User: The target is the bacterial 23S rRNA (uracil(747)-C(5))-methyltransferase RlmC: MSFCSYFDTYQCRSCSWIDYFYAEQVKQKEAHLHELLSPYNPAHWLKSVPSPLKAFRNKAKMVAIPTLEGVVLGLDEETSLIECPLYDESMQRVLHIVQEWLRELGIKGYDLKKKKGELKYVLLTRSTQGGMMLRFVLRSHGIIPRLQGELESLMKRAPELKVITANIQSVHMAILEGEEEIFLSETQRLEERFNGILLFIRPKSFFQTNPAVAEKLYRSAAEWAGEANPARIWDLFCGVGGFALHCAAPGREITGIEIEPEAILCARDSAELMGFEGLRFESLDAATFSATAGAAADVVIVNPPRRGLGEQLCKWLERIAPQRIIYSSCNAASLAKDLEQLGSYRVMRAQMFDMFPHTPHYETLVELTRI
The starting minibinder is: GAEDMIKEMRDAGFHDYAKESQEILDEAKAYANGDSDDDFDDDEYDDYQYRKLILLVHIYLFIFLALKQ

In silico complex, binder last:
């Protein structure tokens, strides 16, 4: 028995821990984290940061399923997932409007067997400010004029829609998105605000999927990183600049490293509009190499993938010897493995952030201080 | 791309770097091909992890260039 009928009826099983009381979920995650980090003897364990239980997820990814009644937005069968309780009610309503609108236009979901139909996926992202970005992942350009011709009617029915695009993915593969993004709306970015910091969401930029927890994570990381007023901070997995922008201060130089051009555009726009100075957001090219080689960081922020930093990046961090490392980890096991490789550092603080409620996954923030 | 730079790491004698960089790239390719053996049924989170894997490979390339001097 859970609050999700999709789970209880076996239509969706993604929330594998939904049947646990939330307090039990948190206790299990804390126990798992404490066991993995106990060999490193963290000086301070901070109180875990909980999540809202429902309506916390800001992005929906729907398969456009062909059916006799028209397109259905759902998972991989004729079952709609529009009313998933992890979405805010406004997202559920907009998805219903989009599904009806697509049916009215006669837009067909892609049928892999028949190789017919243009619409593969519908992606919806909501800002905490209420605006939304809608993306149609299409097989080809063919239906774009039809979508464009009816766009005004859609936006009148769903005024939350600010950014609307078509993405072309002509091949079937695990990565849903193709390289070409076509803006149907005039507005090309969605505004977000965490802790008073203006952030932007673009079609190809990643943004945290649990805004309530992410906001607290950025605030804590910035508070820790900013202690003793460091002159120079590096943010090695900066994305749209969440950590780096929260660390802005007069006289502080901050370098964010990211490879996705749209994320870099988001981060730069945020810094400019906030009036922050001393922030640089770089892709990894010859110019980035030159700038980084000439300067040492006092604090390095890392937020690596599930596999962690790896031995070579840890060795490089040991070589450049920042006074502190702020490590945000989605995998406590790889965090523990990396801590073994960072022998010059003591774990001063550890805090669990429940970024992924109803699953066994969580985010951990640790502060490492050079011995 | 990334394959060419990993070859350059090998040619320059940075074998441990090349090996680990190749492992990261192979993990990203496995995800892209649908060969990943585990996720938590969260496609958005999986896409995020893929993008971070690609970024990690490029950070390794960046460090290699710094160390080559």
């Amino acid at each position: 028995m859970s609050f999700c009928s999709y789970f209880d009826t076996y239509q969706c099983r993604s929330c594998s821990w939904i049947d646990y009381f939330y307090a039990e979920q948190v206790k299990q995650k804390e126990a798992h984290l404490h066991e993995l980090l106990s060999p490193y003897n963290p000086a301070h364990w901070l109180k875990s940061v909980p999540s809202p239980l429902k309506a916390f997820r800001n992005k929906a990814k729907m398969v456009a399923i062909p059916t006799l009644e028209g397109v259905v937005l759902g998972l991989d069968e004729e079952t709609s997932l529009i009313e998933c309780p992890l979405y805010d009610e406004s997202m559920q309503r907009v998805l219903h409007i989009v599904q009806e609108w697509l049916r009215e236009l006669g837009i067909k979901g892609y049928d892999l067997k028949k190789k017919k139909g243009e619409l593969k996926y519908v992606l919806l992202t909501r800002s905490t400010q209420g605006g939304m970005m809608l993306r149609f992942v299409l097989r080809s350009h063919g239906i774009i004029p039809r979508l464009q011709g009816e766009l005004e009617s859609l936006m009148k029915r769903a005024p939350e829609l600010k950014v609307i695009t078509a993405n072309i993915q002509s091949v079937h593969m695990a990565i849903l998105e193709g390289e070409e993004e076509i803006f149907l709306s005039e507005t090309q970015r969605l505004e977000e605000r965490f802790n008073g910091i203006l952030l932007f969401i673009r079609p190809k930029s990643f943004f945290q999927t649990n805004p309530a927890v992410a906001e607290k994570l950025y605030r804590s990381a910035a508070e820790w990183a900013g202690e003793a007023n460091p002159a120079r901070i590096w943010d090695l997995f900066c994305g749209v600049g969440g950590f780096a922008l929260h660390c802005a201060a007069p006289g502080r130089e901050i370098t964010g490293i990211e490879i996705e051009p749209e994320a870099i555009l988001c981060a730069r726009d945020s810094a400019e509009l906030m009036g922050f100075e001393g922030l640089r957001f770089e892709s990894l090219d010859a110019a980035t190499f030159s700038a980084t080689a000439g300067a040492a960081a006092d604090v390095v922020i890392v937020n690596p993938p599930r596999r962690g930093l790896g031995e070579q990046l840890c060795k490089w961090l040991e070589r450049i010897a920042p006074q502190r490392i702020i490590y945000s980890s989605c995998n406590a096991a790889s965090l523990a493995k990396d801590l073994e490789q960072l022998g010059s550092y003591r774990v001063m603080r550890a805090q669990m952030f429940d970024m992924f409620p109803h699953t066994p996954h969580y985010e951990t923030l640790v502060e490492l201080t050079r011995i | 791309g990334a394959e060419d730079m990993i070859k350059e790491m090998r040619d320059a004698g940075f074998h441990d770097y090349a090996k680990e960089s190749q492992e990261i790239l192979d993990e990203a390719k496995a995800y892209a091909n649908g060969d990943s053996d585990d996720d938590f049924d969260d496609d958005e989170y999986d896409d995020y992890q893929y993008r971070k894997l690609i970024l990690l490979v490029h950070i390794y390339l960046f460090i290699f260039l710094a160390l080559k001097q």
How does it sit on the target?

Advisor: Mostly through helix 3. Its acidic beginning meets target Lys59 and Lys61, while its hydrophobic stretch covers target Phe237, Leu284, Leu313 and Trp316. Helix 2 lies alongside target Arg307 and Gln312. These structures and the binding effects that follow are plausible, but all are computed rather than measured.

User: What do Tyr60Arg and Leu67Met do?

Advisor: They are predicted to be damaging. On helix 3, Tyr60 hydrogen-bonds to the backbone of target Leu309 and Leu313, whereas arginine only grazes target Gln312. Met67 also gives up leucine's contact with target Arg319, so either loss could matter.

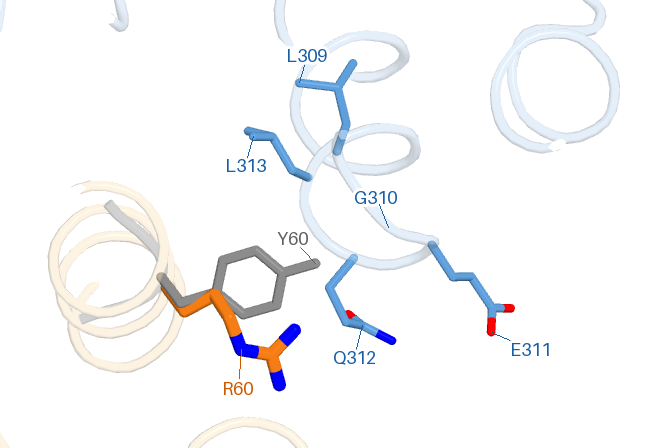
Tyr60Arg beside target Leu309, Gln312 and Leu313, with the old side chain gray, the new one orange and target residues blue. These views use one predicted model apiece and draw its polar contacts as dashes; only those that persist from model to model count as bonds in the text.

User: What about Ile24Met with Glu44Asp?

Advisor: This pair is predicted to be tolerated, with no clear change, so the starting design stays. On helix 2, methionine touches target Arg307 as isoleucine does. Early in helix 3, Asp44 gains salt bridges to target Arg57 and Lys59, perhaps offset by repulsion from target Glu177.

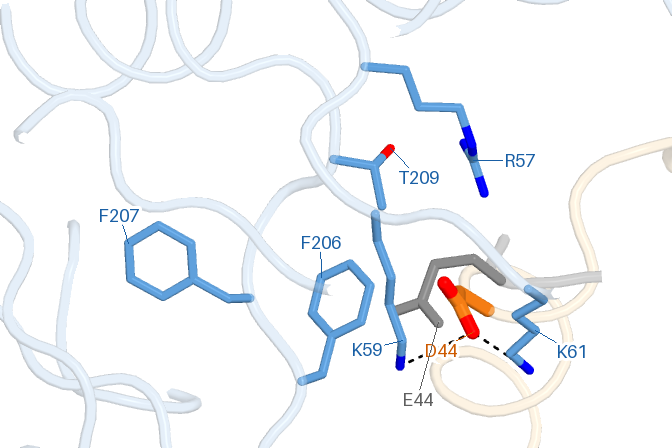
Glu44Asp near target Arg57, Lys59 and Lys61.

User: And Asp47Leu with Tyr48Asn?

Advisor: These helix 3 substitutions are predicted to be advantageous, and both carry forward. Asp47 holds a negative charge near target Glu177, while leucine rests against that residue and target Ile175 and Leu176. Asn48 keeps tyrosine's contact with target Phe206. Trading repulsion for nonpolar contact may explain the gain, though neither substitution is tested alone.

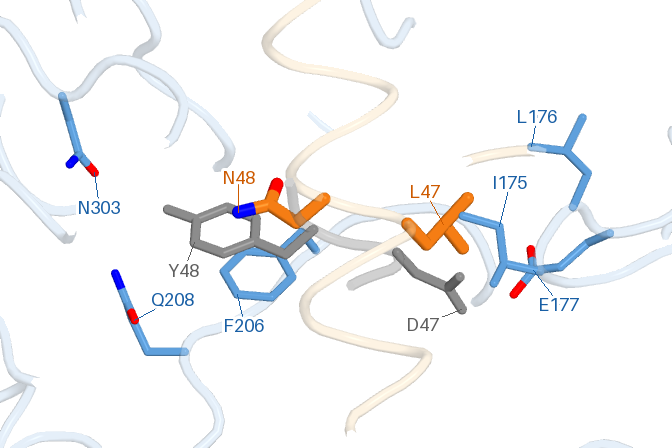
Asp47Leu and Tyr48Asn with target Ile175, Leu176, Glu177 and Phe206.

User: How do Glu20Arg and Asp39Leu fare?

Advisor: Against the best design so far, they are predicted to be damaging. Glu20, on helix 2, hydrogen-bonds to target Gln312 and the backbone of target Glu311. Arginine loses both bonds, which may outweigh relieving the like charge near Glu311. In the binder's loop, Leu39 loses a faint contact with target His361.

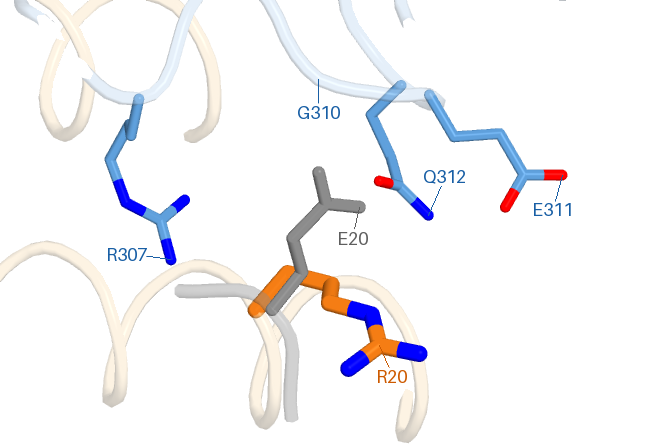
Glu20Arg beside target Gly310, Glu311 and Gln312.

User: What if Glu20Asn comes with Leu56Phe?

Advisor: That is predicted to be damaging too. The shorter, neutral Asn20 loses glutamate's hydrogen bonds. On helix 3, Phe56 reaches further than leucine, to target Leu309 and Leu313, but binder Tyr60 and Ile59 lose their respective contacts with those residues. The ring may crowd its neighbours.

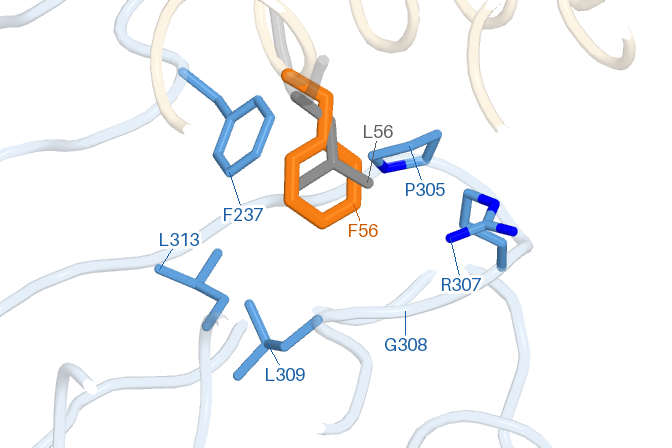
Leu56Phe among target Phe237, Pro305, Leu309 and Leu313.

User: What happens with Tyr17Met and Ala66Glu?

Advisor: Together they are predicted to be advantageous, and both join the best design so far. On helix 2, Met17 preserves tyrosine's contact with target Gln312. Late in helix 3, Ala66 has no lasting partner, whereas glutamate hydrogen-bonds to target Trp316. That bond plausibly helps, although methionine may contribute.

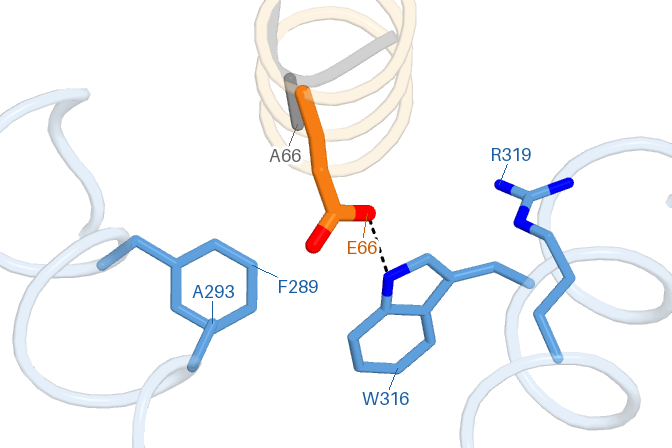
Ala66Glu near target Trp316 and Arg319.

User: How about Asn48Ser and Ile63Gln?

Advisor: The combination is predicted to be damaging. Ser48 still touches target Phe206. On helix 3, Ile63 lies against target Leu313 and Trp316; glutamine leaves Leu313 and bonds to the backbone of target Gln312. Binder Ile59 also loses target Phe237 and Leu284, suggesting that the new bond poorly repays disturbed hydrophobic packing.

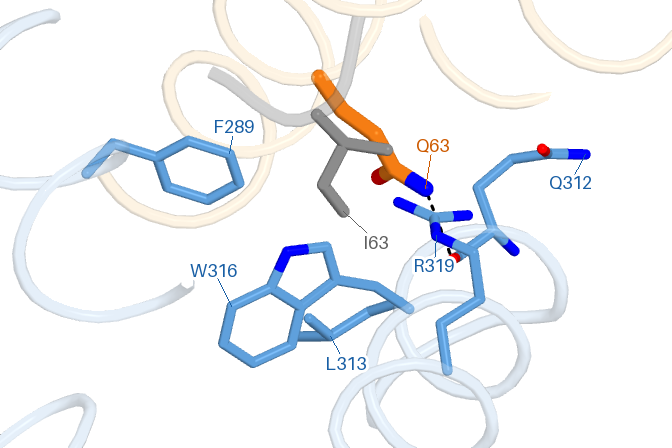
Ile63Gln with target Gln312, Leu313 and Trp316.

User: And Ile63Phe with Glu66Met?

Advisor: These are predicted to be damaging. Phe63 touches target Gln312, Trp316 and Arg319 but, like glutamine, misses Leu313. Met66 stays against Trp316 without glutamate's hydrogen bond. Shape and bonding seem to matter more here than nonpolar bulk.

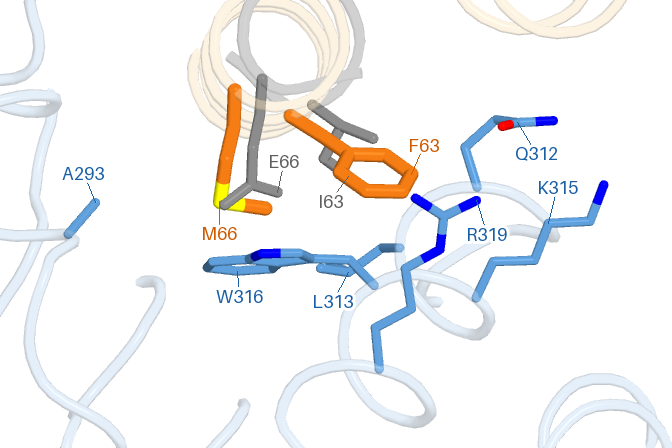
Ile63Phe and Glu66Met around target Leu313, Trp316 and Arg319.

User: What do Met17Lys and Glu66Phe give?

Advisor: They are predicted to be severely damaging. Lys17 keeps contact with target Gln312 and adds a bond to it through its own backbone. Phe66 merely brushes target Trp316, losing the hydrogen bond, and binder Glu20 no longer nestles against target Gly310 and Glu311. Both sites may contribute to the drop.

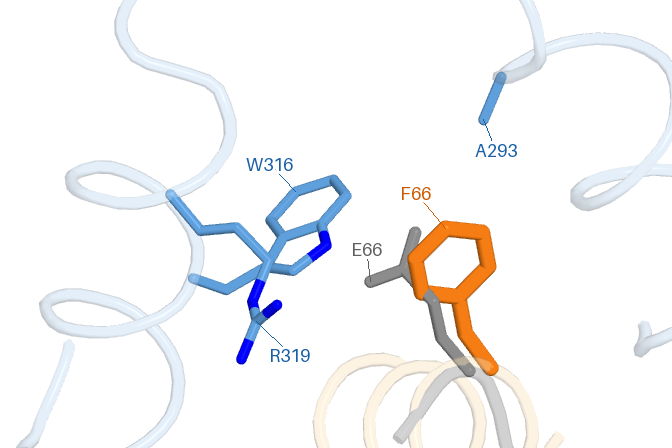
Glu66Phe near target Ala293, Trp316 and Arg319.

User: What about Asp46Trp and Tyr60Phe?

Advisor: This pair is predicted to be severely damaging. Beforehand, Asp46 on helix 3 touches target Ile175, and Tyr60 bonds to the backbone of target Leu309 and Gln312. The variant cannot be placed reliably, so its contacts are unknown. Phenylalanine lacks tyrosine's hydrogen-bonding hydroxyl, but the bulky tryptophan could also be responsible.

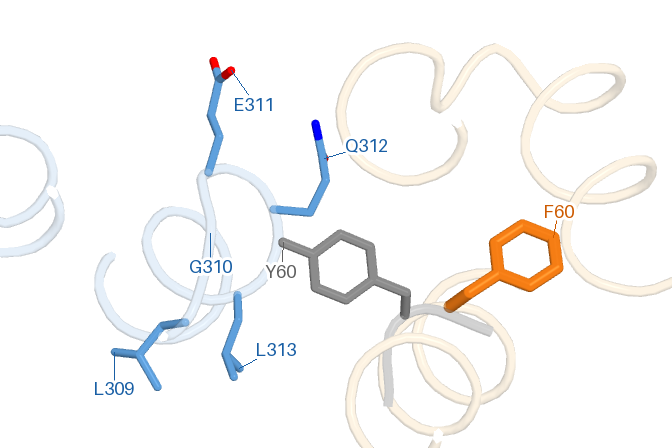
Tyr60Phe, overlaid on the earlier design's pose, beside target Leu309, Gln312 and Leu313.

User: How do Glu23Arg and Gln49Ile compare?

Advisor: They too are predicted to be damaging by a wide margin. On helix 2, Glu23 forms a salt bridge with target Arg307, which another arginine cannot replace. On helix 3, Ile49 still touches target Arg306 but loses glutamine's bond to its backbone and the contact with target Pro305. Each substitution removes a polar pairing that probably suits this target loop.

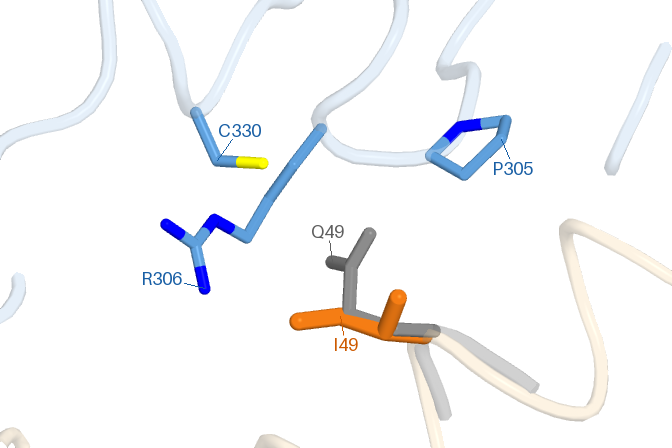
Gln49Ile with target Pro305, Arg306 and Cys330.

User: And Asp16Leu with Phe40Tyr?

Advisor: The predicted effect is damaging. On helix 2, Leu16 loses a marginal contact with target Gln312. In the loop, Tyr40 meets target Phe356, Thr359 and His361 just as phenylalanine does, though binder Asp41 loses its bond to target Ser14. These small changes do not clearly explain the result.

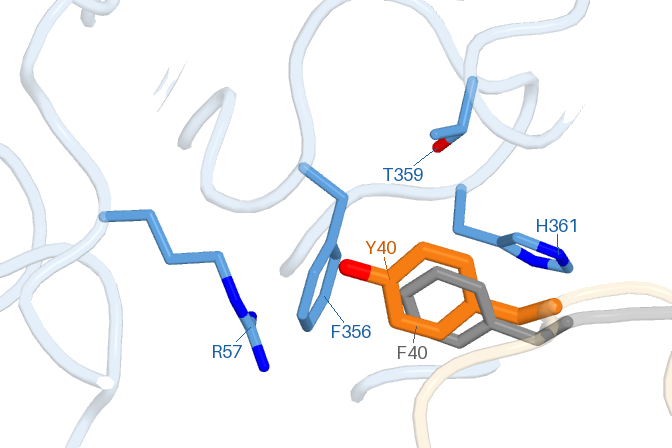
Phe40Tyr beside target Phe356, Thr359 and His361.

User: What happens with Glu20Ser and Tyr60Ala?

Advisor: Shrinking both is predicted to be damaging. Ser20 hardly reaches target Gln312, and Ala60 has no stable contact, so their bonds to the target backbone at Leu309, Glu311 and Gln312 disappear. A new salt bridge between binder Glu66 and target Arg319 apparently cannot compensate.

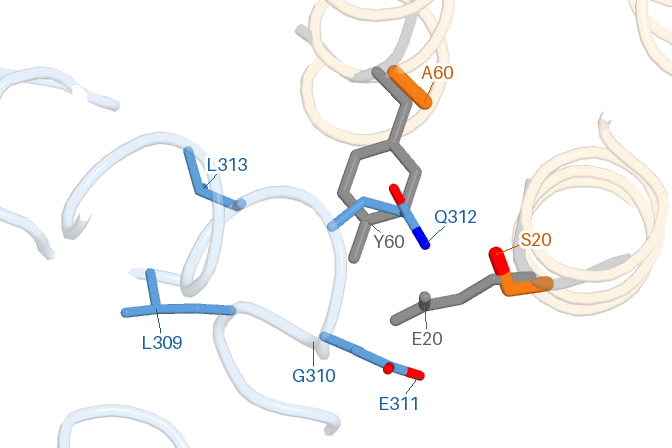
Tyr60Ala and Glu20Ser along target Leu309 to Leu313.

User: How about Met17Ser and Leu53Trp?

Advisor: These substitutions are predicted to be highly damaging. Ser17 retains contact with target Gln312 and adds a hydrogen bond. On helix 3, Leu53 fits against target Pro305 and Arg307, while tryptophan keeps only Pro305. Binder Ala32, Phe40 and Asp46 also lose contacts, so the large ring may shift the binder.

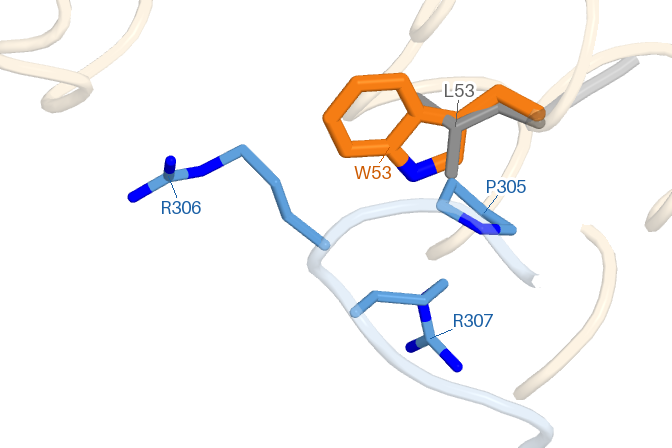
Leu53Trp beside target Pro305, Arg306 and Arg307.

User: What do Gln49Phe and Phe62Val do?

Advisor: They are predicted to be damaging. Like isoleucine, Phe49 loses the bond to the backbone of target Arg306. Further along helix 3, Val62 keeps target Phe289 but trades target Ser290 and Trp316 for Leu284, Asp285 and Ala286. Binder Glu23 also loses its salt bridge, leaving several possible causes.

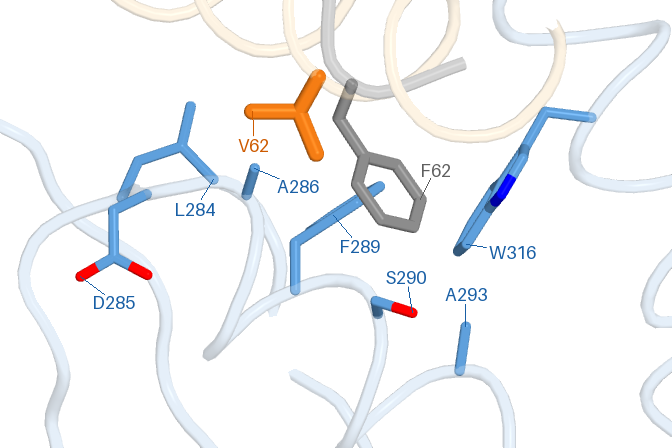
Phe62Val among target Leu284, Phe289, Ser290 and Trp316.

User: Which design is best overall?

Advisor: The one carrying Tyr17Met, Asp47Leu, Tyr48Asn and Ala66Glu, which is predicted to be far better than the start: GAEDMIKEMRDAGFHDMAKESQEILDEAKAYANGDSDDDFDDDEYDLNQYRKLILLVHIYLFIFLELKQ

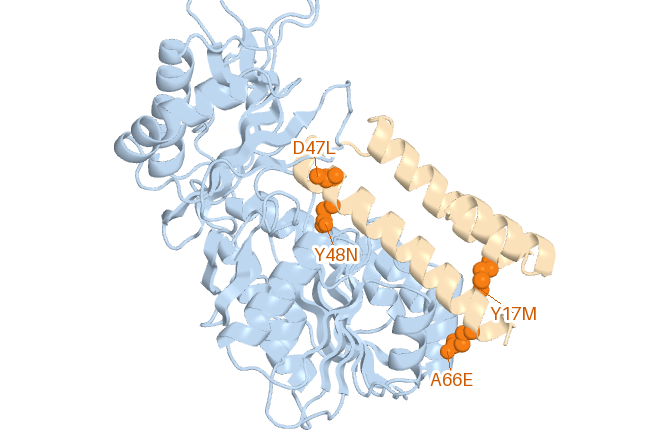
The final complex, with the target pale blue, the binder pale orange and side chains that differ from the start as orange spheres.

User: So what does this target want from a binder?

Advisor: The predictions favor a hydrophobic face on helix 3, with binder Leu53, Leu55, Leu56, Ile59, Phe62 and Ile63 covering the target from Pro305 and Phe237 to Leu313 and Trp316. Around it, they favor side chains that hydrogen-bond to the target backbone, notably binder Glu20, Gln49 and Tyr60, and acids such as binder Glu23 and Glu27 facing target Arg307. Either acid appears acceptable at binder position 44.

They also favor a nonpolar residue at binder position 47, beside target Glu177, and a hydrogen-bond acceptor at 66 that reaches target Trp316. They disfavor removing the backbone bonds, reversing the charge at binder positions 20 or 23, and putting aromatic rings at 53, 56 or 63. Because the substitutions come in pairs, each single-position preference remains an inference.